The target is a bacterial SCP2 domain-containing protein.

Target sequence: MPVAEIFDKMKSNFNSDAASDLDLVFQFNIEDADNYYLVIKDGNCDLTQGDHDDPSVTLIMDSSTLQGIVTGEVDGMQAFMAGNLKAEGDMMLATKLGELFSMG

Starting minibinder: MSAEERARRILRRQEENIRRFEEMLRRAEEEAESEEDEERIERLAKGLFVLRVLHAITIIINKDNN

Predicted structure:
Amino acid sequence: MPVAEIFDKMKSNFNSDAASDLDLVFQFNIEDADNYYLVIKDGNCDLTQGDHDDPSVTLIMDSSTLQGIVTGEVDGMQAFMAGNLKAEGDMMLATKLGELFSMG
Amino acid sequence: MSAEERARRILRRQEENIRRFEEMLRRAEEEAESEEDEERIERLAKGLFVLRVLHAITIIINKDNN
Repeated sequence: MPVAEIFDKMKSNFNSDAASDLDLVFQFNIEDADNYYLVIKDGNCDLTQGDHDDPSVTLIMDSSTLQGIVTGEVDGMQAFMAGNLKAEGDMMLATKLGELFSMG
Repeated sequence: MSAEERARRILRRQEENIRRFEEMLRRAEEEAESEEDEERIERLAKGLFVLRVLHAITIIINKDNN
């Protein structure tokens, strides 16, 4: 599954109820593909290809790592411990992020 | 193995990894006394954050395959 399609699916399944009081920017740096960022504000989610000037959190990985984790070919814990997944920014936001996308 | 069973196994492994990081973070916070301990806490928090994001993405991607 192409990286762009993964991000399109994320936007399409956004849980607006969980985001009603949030003002956040998540930057996804895909080392060998296009970068993306999500602006979450007032219960809305806007996906944009590119780089944001001041993201709240930045995640860094290459396309094979992202694709492998979502298909089960790559273990996320091992990838993180090996340095193939990185995060920078305000880690206190971590618990909020999971709720935004876990509504099923 | 069916696609539905494969997706369920992927999500279960991710959930187990999240629980492992949550426990490691909880214990690290209880035992923290030094600057080195605080750096470990930050690293574990980063790991937990990334795993939660990827778990959410995996759920979304596999909804149509259930």

Every structure and binding outcome here is predicted, not measured.

## Design 1

We begin with I10R, R20S and I59L in the binder. I10 rests on target T71 and G72, R20 on target M77, and I59 grazes target S102.

This variant's predicted engagement fades, so the starting design remains our reference. The pose shifts, S20 lets go, and binder Q14 and N17 lose their hydrogen bonds to the target. The first helix seems unsettled, though we cannot blame any single mutation.

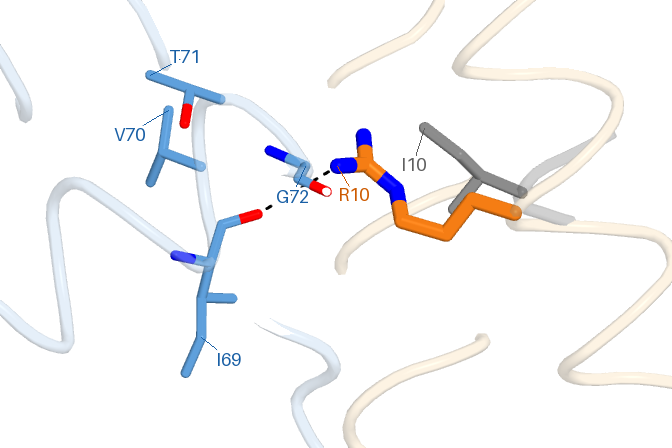
I10R beside target T71 and G72, with the old binder overlaid on the new pose, the old side chain gray, the new one orange and target residues blue. Here and below, any dashes link polar atoms that lie close in one sampled model; only those that persist from model to model count as bonds in the text.

## Design 2

Next come V50I and N62H. V50, on the binder's second helix, touches target L59, L85 and A87; N62 has no lasting partner.

The binder is now expected to bind more readily, and this becomes the reference. I50 trades target L59 for F80 and K86, while H62 hydrogen-bonds to the target's V70 backbone. The longer hydrophobic reach or the new bond could explain the gain.

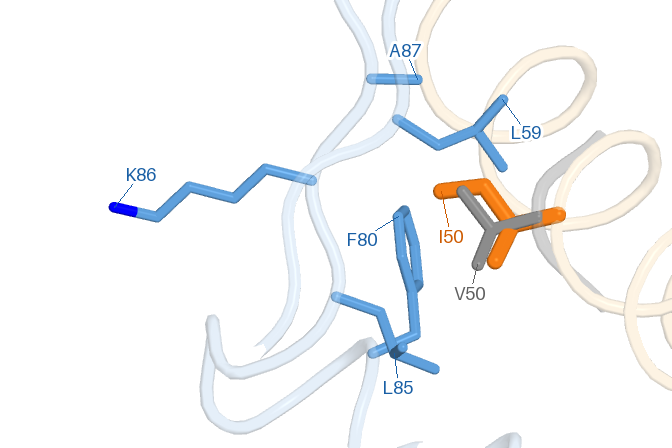
V50I among target L59, F80, L85, K86 and A87.

## Design 3

Now take R20I, R43Y and I61V. R20 meets target M77, R43 skims target F80, and I61 touches target M1, I6 and K9.

Our model estimates that these boost binding, and all three carry forward. I20 keeps target M77, Y43 settles against target F80, and V61 exchanges target K9 for V70. Plausibly, the target's methionine and phenylalanine prefer uncharged neighbors to arginines.

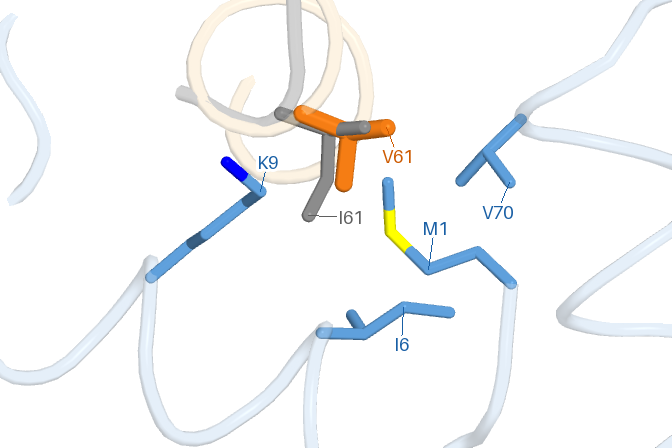
I61V near target M1, I6, K9 and V70.

## Design 4

Here we have R9A and K46R. R9 makes no consistent contact, while K46 lies against target F80 and M91.

Modeling suggests that the binder retains its affinity, and the reference stands. A9 remains off the interface. R46 adds a hydrogen bond to the target's A87 backbone, so an extra bond need not bring a gain.

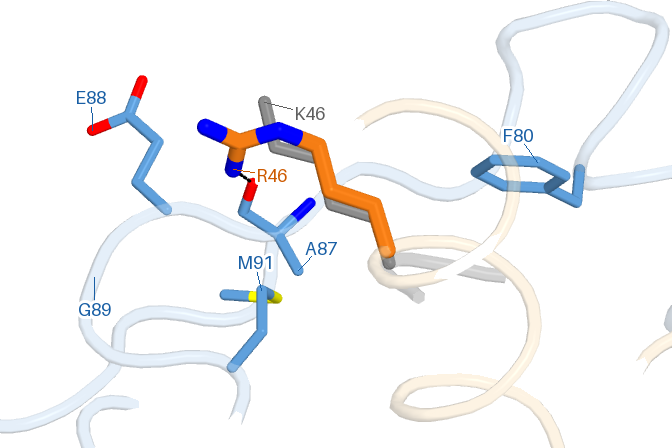
K46R beside target F80, A87 and M91.

## Design 5

Consider I59A with I60L. I59 has no regular partner; I60 touches target K9, M10, N13 and F101.

This form is predicted to grip just as tightly, and we keep the reference. L60 releases target K9, and its backbone hydrogen-bonds to target N13. Leucine probably supplies much the same hydrophobic bulk as isoleucine.

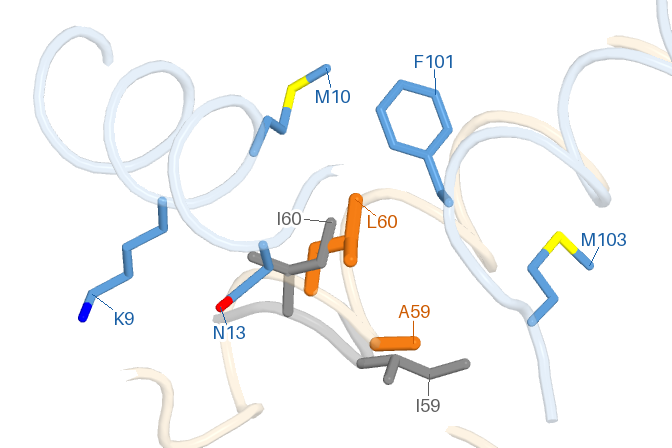
I60L and I59A with target K9, M10, N13 and F101.

## Design 6

We turn to V53M and I57Y. V53 sits against target L59 and L97, and I57 against target M10.

Predicted engagement falls sharply, so neither is kept. Yet both side chains touch more: M53 adds target M10 and F28, and Y57 reaches target I6, L66 and V70, bonding to the I6 backbone. Neighboring binder L54 and T58 lose contacts, which suggests crowding.

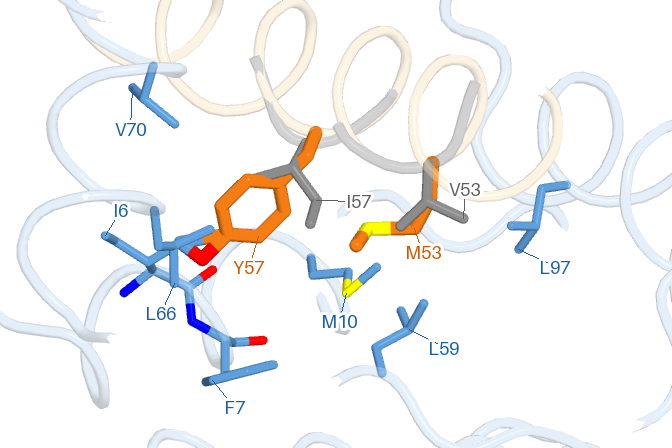
I57Y and V53M among target I6, M10, L59, L66, V70 and L97.

## Design 7

This design combines F21M, K46E and A56M. F21 touches target M77 and F80, K46 target F80 and M91, and A56 target F101.

The binder is expected to bind as before, leaving the reference unchanged. M21 keeps only target M77, E46 bonds to the target's A87 backbone, and M56 moves to target L97 and G98. A positive charge at 46 appears dispensable.

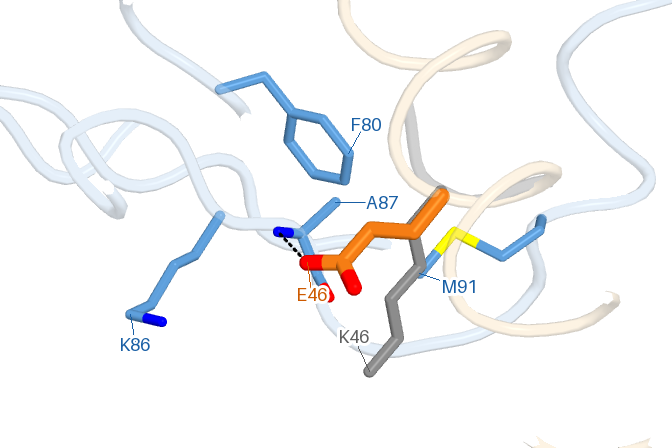
K46E near target F80, K86, A87 and M91.

## Design 8

What about N17T, F21R and F49V? N17 hydrogen-bonds to target D75, and F21 covers target M77 and F80. F49 occupies a hydrophobic pocket that includes target F26, V57, L59 and L97.

Our model estimates diminished binding, so we drop these. V49 reaches only target A94 and T95, T17 loses the hydrogen bond, and R21 loses target F80. An underfilled pocket is a likely contributor, though not an isolated one.

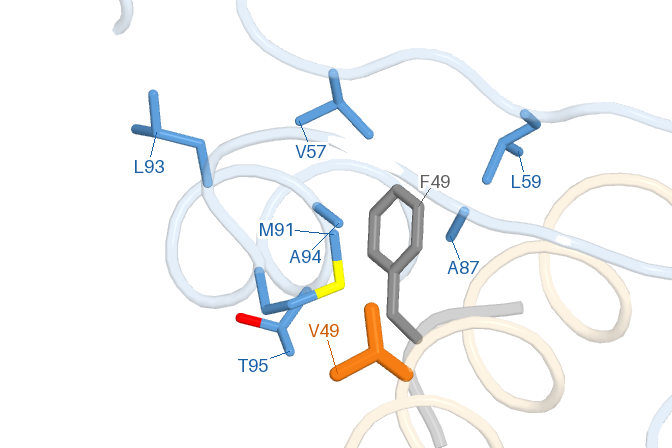
F49V with target V57, L59, A94 and T95.

## Design 9

Next are V53R and K63R. V53 contacts target L59 and L97, while K63 brushes target N13.

Modeled affinity holds steady, and so does the reference. R53 now lies against target F26, and R63 stays marginal. The contacts don't explain why a charge is tolerated in such hydrophobic surroundings.

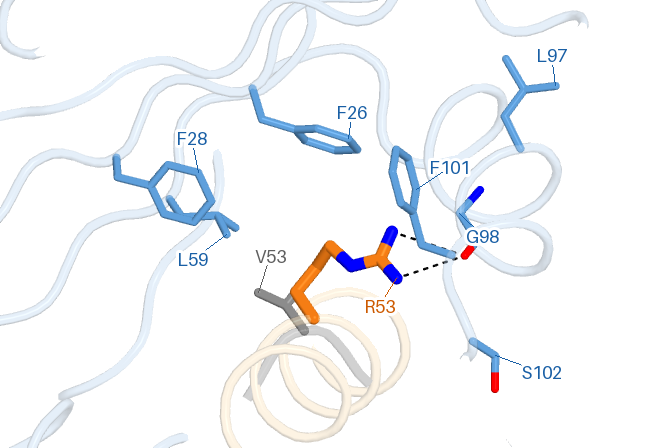
V53R among target F26, F28, L59 and L97.

## Design 10

Now F21M joins I59A and I60L. F21 meets target M77 and F80, I59 is unengaged, and I60 meets target K9, M10, N13 and F101.

The computed grip is just as tight, and the reference stays. M21 keeps both partners, and L60 repeats its backbone bond to target N13. These positions seem to accept similar hydrophobic side chains.

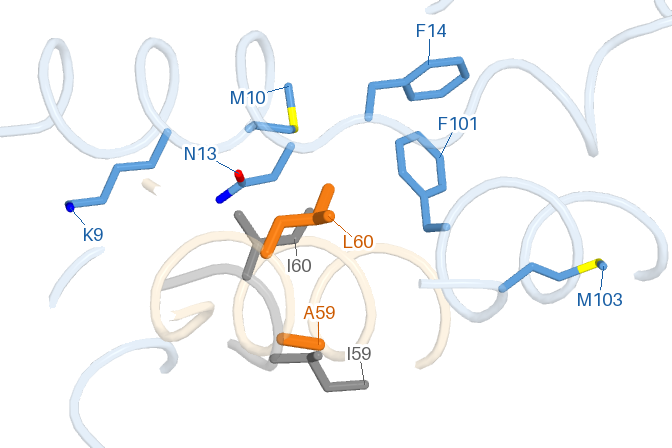
I60L and I59A beside target M10, N13, F14 and F101.

## Design 11

Take K46G, F49D and L51K. K46 touches target F80 and M91, F49 fills the pocket, and L51 rests on target G76.

Predicted engagement collapses, and we discard the design. The binder cannot be placed reliably, so we cannot read new contacts. Burying aspartate in a hydrophobic pocket would be costly, but the other mutations may contribute.

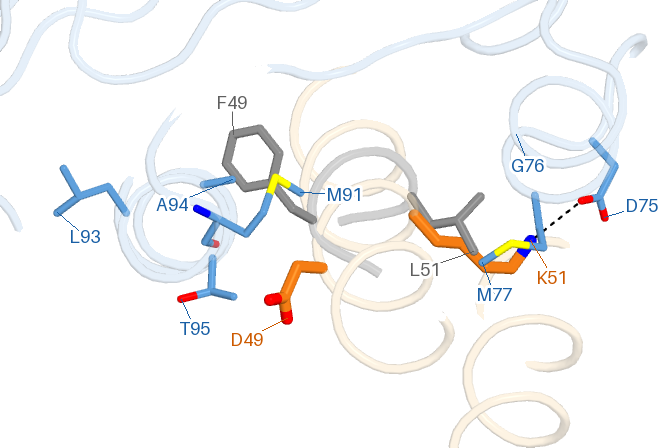
F49D and L51K with target G76, M77, M91 and A94.

## Design 12

Here are A45R, K46R and A56G. A45 grazes target M91, K46 touches target F80 and M91, and A56 meets target F101.

The binder is predicted to bind more readily, giving us a new reference. R46 bonds to the target's A87 backbone, while R45 and G56 make only glancing contact. Binder R52 gains target G98 and S102. K46R brought no gain in design 4, so the benefit may involve its companions, perhaps through a small resettling of the helix.

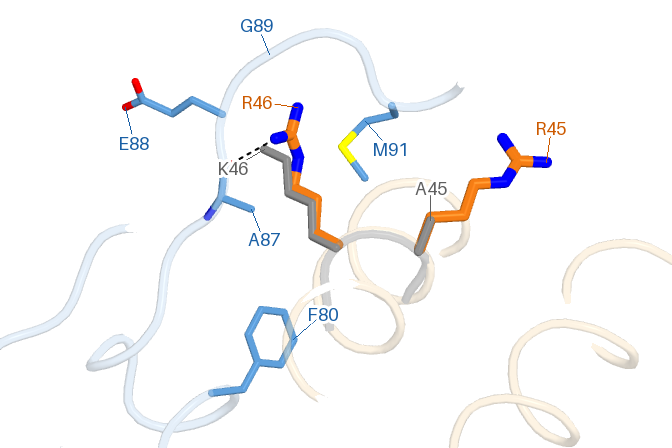
K46R and A45R near target F80, A87, E88 and M91.

## Design 13

We move to I10V and L54P. I10 touches target T71 and G72; L54 nestles among target M61, I69 and L85.

Our model estimates greatly diminished binding, and neither carries forward. No trustworthy pose emerges. Proline lacks the backbone amide hydrogen a helix relies on, so L54P probably disrupts the main binding helix.

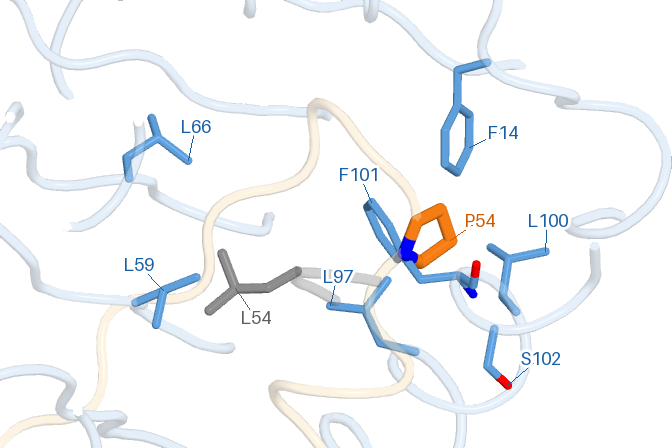
L54P, with the variant overlaid on the earlier design's pose, near target L59, L66, L97 and F101.

## Design 14

Now pair I10Q with I57Y. I10 lies on target T71 and G72, and I57 on target M10.

Modeling suggests a loss of affinity, so the reference holds. Q10 bonds to the backbone of target I69 and V70, but binder Q14 loses its own bond to I69. Y57 spreads across target I6, F7, M10, L66 and V70. Both designs containing this tyrosine fare worse, hinting that it is too bulky, although it is never tested alone.

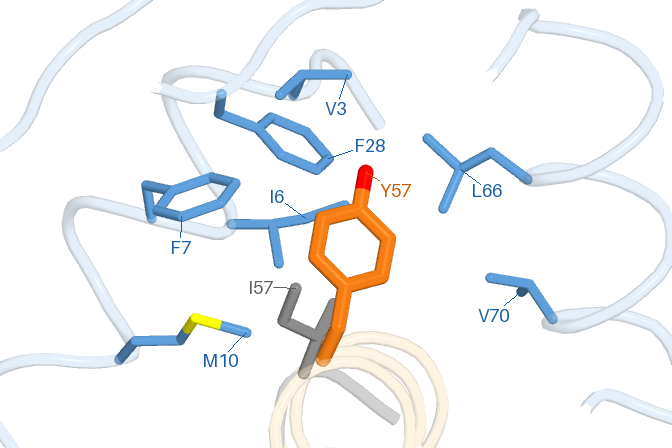
I57Y among target I6, F7, M10, L66 and V70.

## Design 15

Consider R46G, F49N and K63R. R46 engages target F80, A87 and M91, F49 sits in the pocket, and K63 skims target N13.

This form is expected to grip less tightly, and we set it aside. G46 and R63 hardly reach the target. N49 bonds to the target's M91 backbone but gives up target F26, V57 and L97. One polar bond apparently cannot replace the packing lost at 46 and 49.

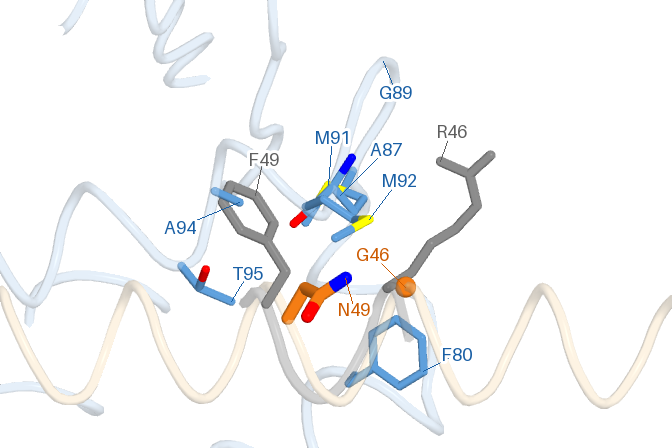
F49N and R46G with target F80, A87, M91, A94 and T95.

## Design 16

Next, R45V and R46Y. R45 only brushes target M91; R46 touches target F80 and M91 and bonds to the A87 backbone.

Predicted engagement remains steady, and we keep the reference. V45 rests on target M91, while Y46 contacts target A87, E88 and M91 and bonds to the G89 backbone. One set of interactions seems to substitute for another.

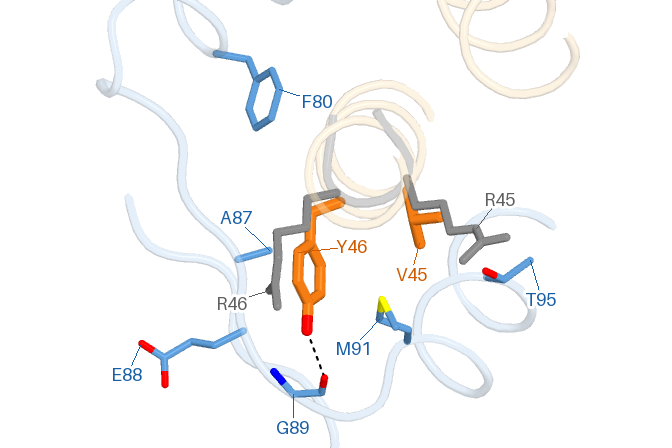
R46Y and R45V beside target A87, E88, G89 and M91.

## Design 17

Here we have E4R and R52Q. E4 has no stable target contact, and R52 lies against target G98 and S102.

The binder is now expected to bind more readily, and both mutations enter the reference. Q52 keeps the same partners and R4 gains none, so the contacts leave this improvement unexplained.

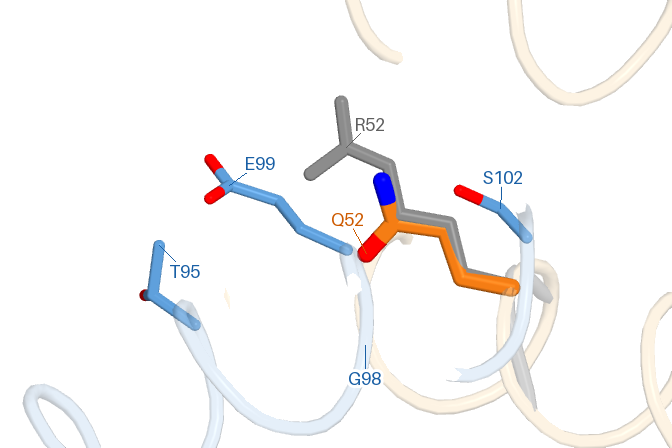
R52Q near target G98, E99 and S102.

## Design 18

Now try A7V, F21M and Q52R. A7 is off the interface, F21 touches target M77 and F80, and Q52 touches target G98 and S102.

Our model estimates no real change in binding, so the reference stands. The mutated positions keep their contacts. Restoring arginine at 52 has no evident cost here, which cautions against crediting glutamine alone for the previous gain.

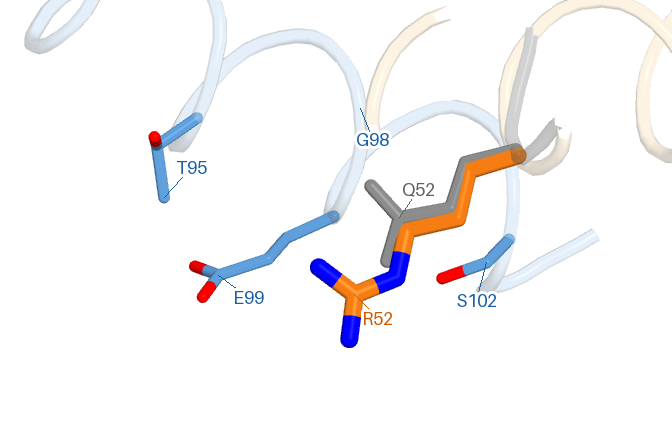
Q52R near target T95, G98, E99 and S102.

## Design 19

Take N17Y, G47Y and G56A. N17 bonds to target D75 and touches M77; G47 grazes target F80, and G56 target F101.

Modeling suggests a large loss of affinity, and none is kept. The pose shifts, Y17 loses the hydrogen bond, and Y47 presses against target M77, F80 and M81. Binder I10, Q14 and I20 also lose contacts. Earlier references accommodate alanine at 56, so the tyrosines are likelier causes, perhaps wedging the first helix away.

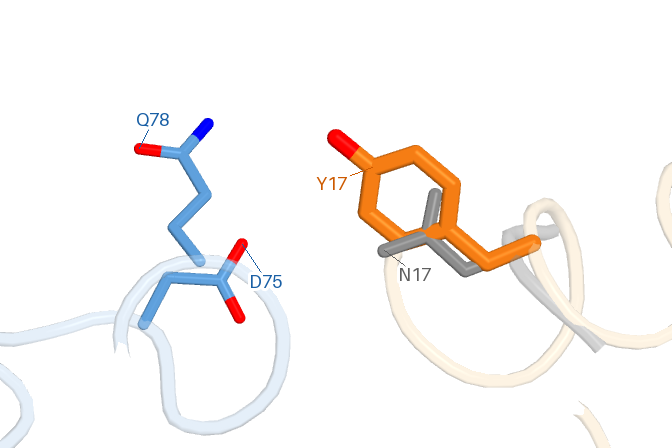
N17Y beside target D75 and Q78, with the old binder overlaid on the new pose.

## What the predictions favor

The best overall is design 17, predicted to bind far better than the start. It carries E4R, R20I, R43Y, A45R, K46R, V50I, R52Q, A56G, I61V and N62H.

Final sequence: MSARERARRILRRQEENIRIFEEMLRRAEEEAESEEDEERIEYLRRGLFILQVLHGITIIVHKDNN

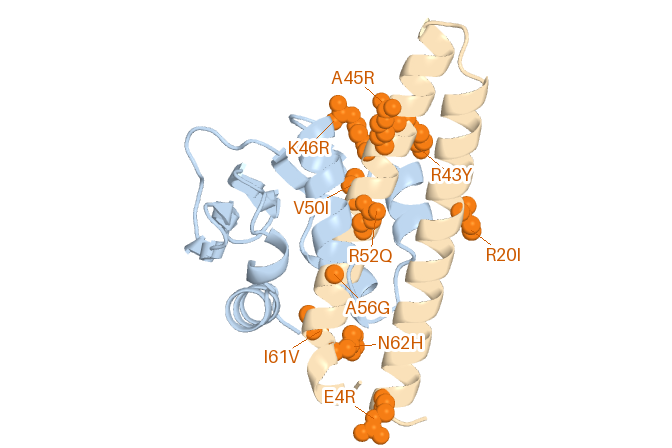
The whole final complex, with the target pale blue, the binder pale orange and side chains that differ from the start as orange spheres.

Because the mutations come in groups, preferences at single positions are inferences. The predictions favor an intact second helix with a hydrophobic face: aromatic F49 in the pocket by target F26, V57 and L97, and medium aliphatic residues at binder positions 50, 51, 54, 57, 60 and 61. Around target M77 and F80, they favor uncharged partners such as binder I20, Y43, and phenylalanine or methionine at 21.

Polar contacts complete the interface: binder Q14 and H62 bond to the backbone of target I69 and V70, and binder R13 and N17 engage target D75. Position 46 accepts varied side chains long enough to reach the target, and 56 is glycine in the best design, though larger residues can fit.

The predictions argue against small or polar residues at 49, glycine at 46, proline at 54, tyrosine at 47 or 57, and changes that break the hydrogen bonds of binder Q14 and N17.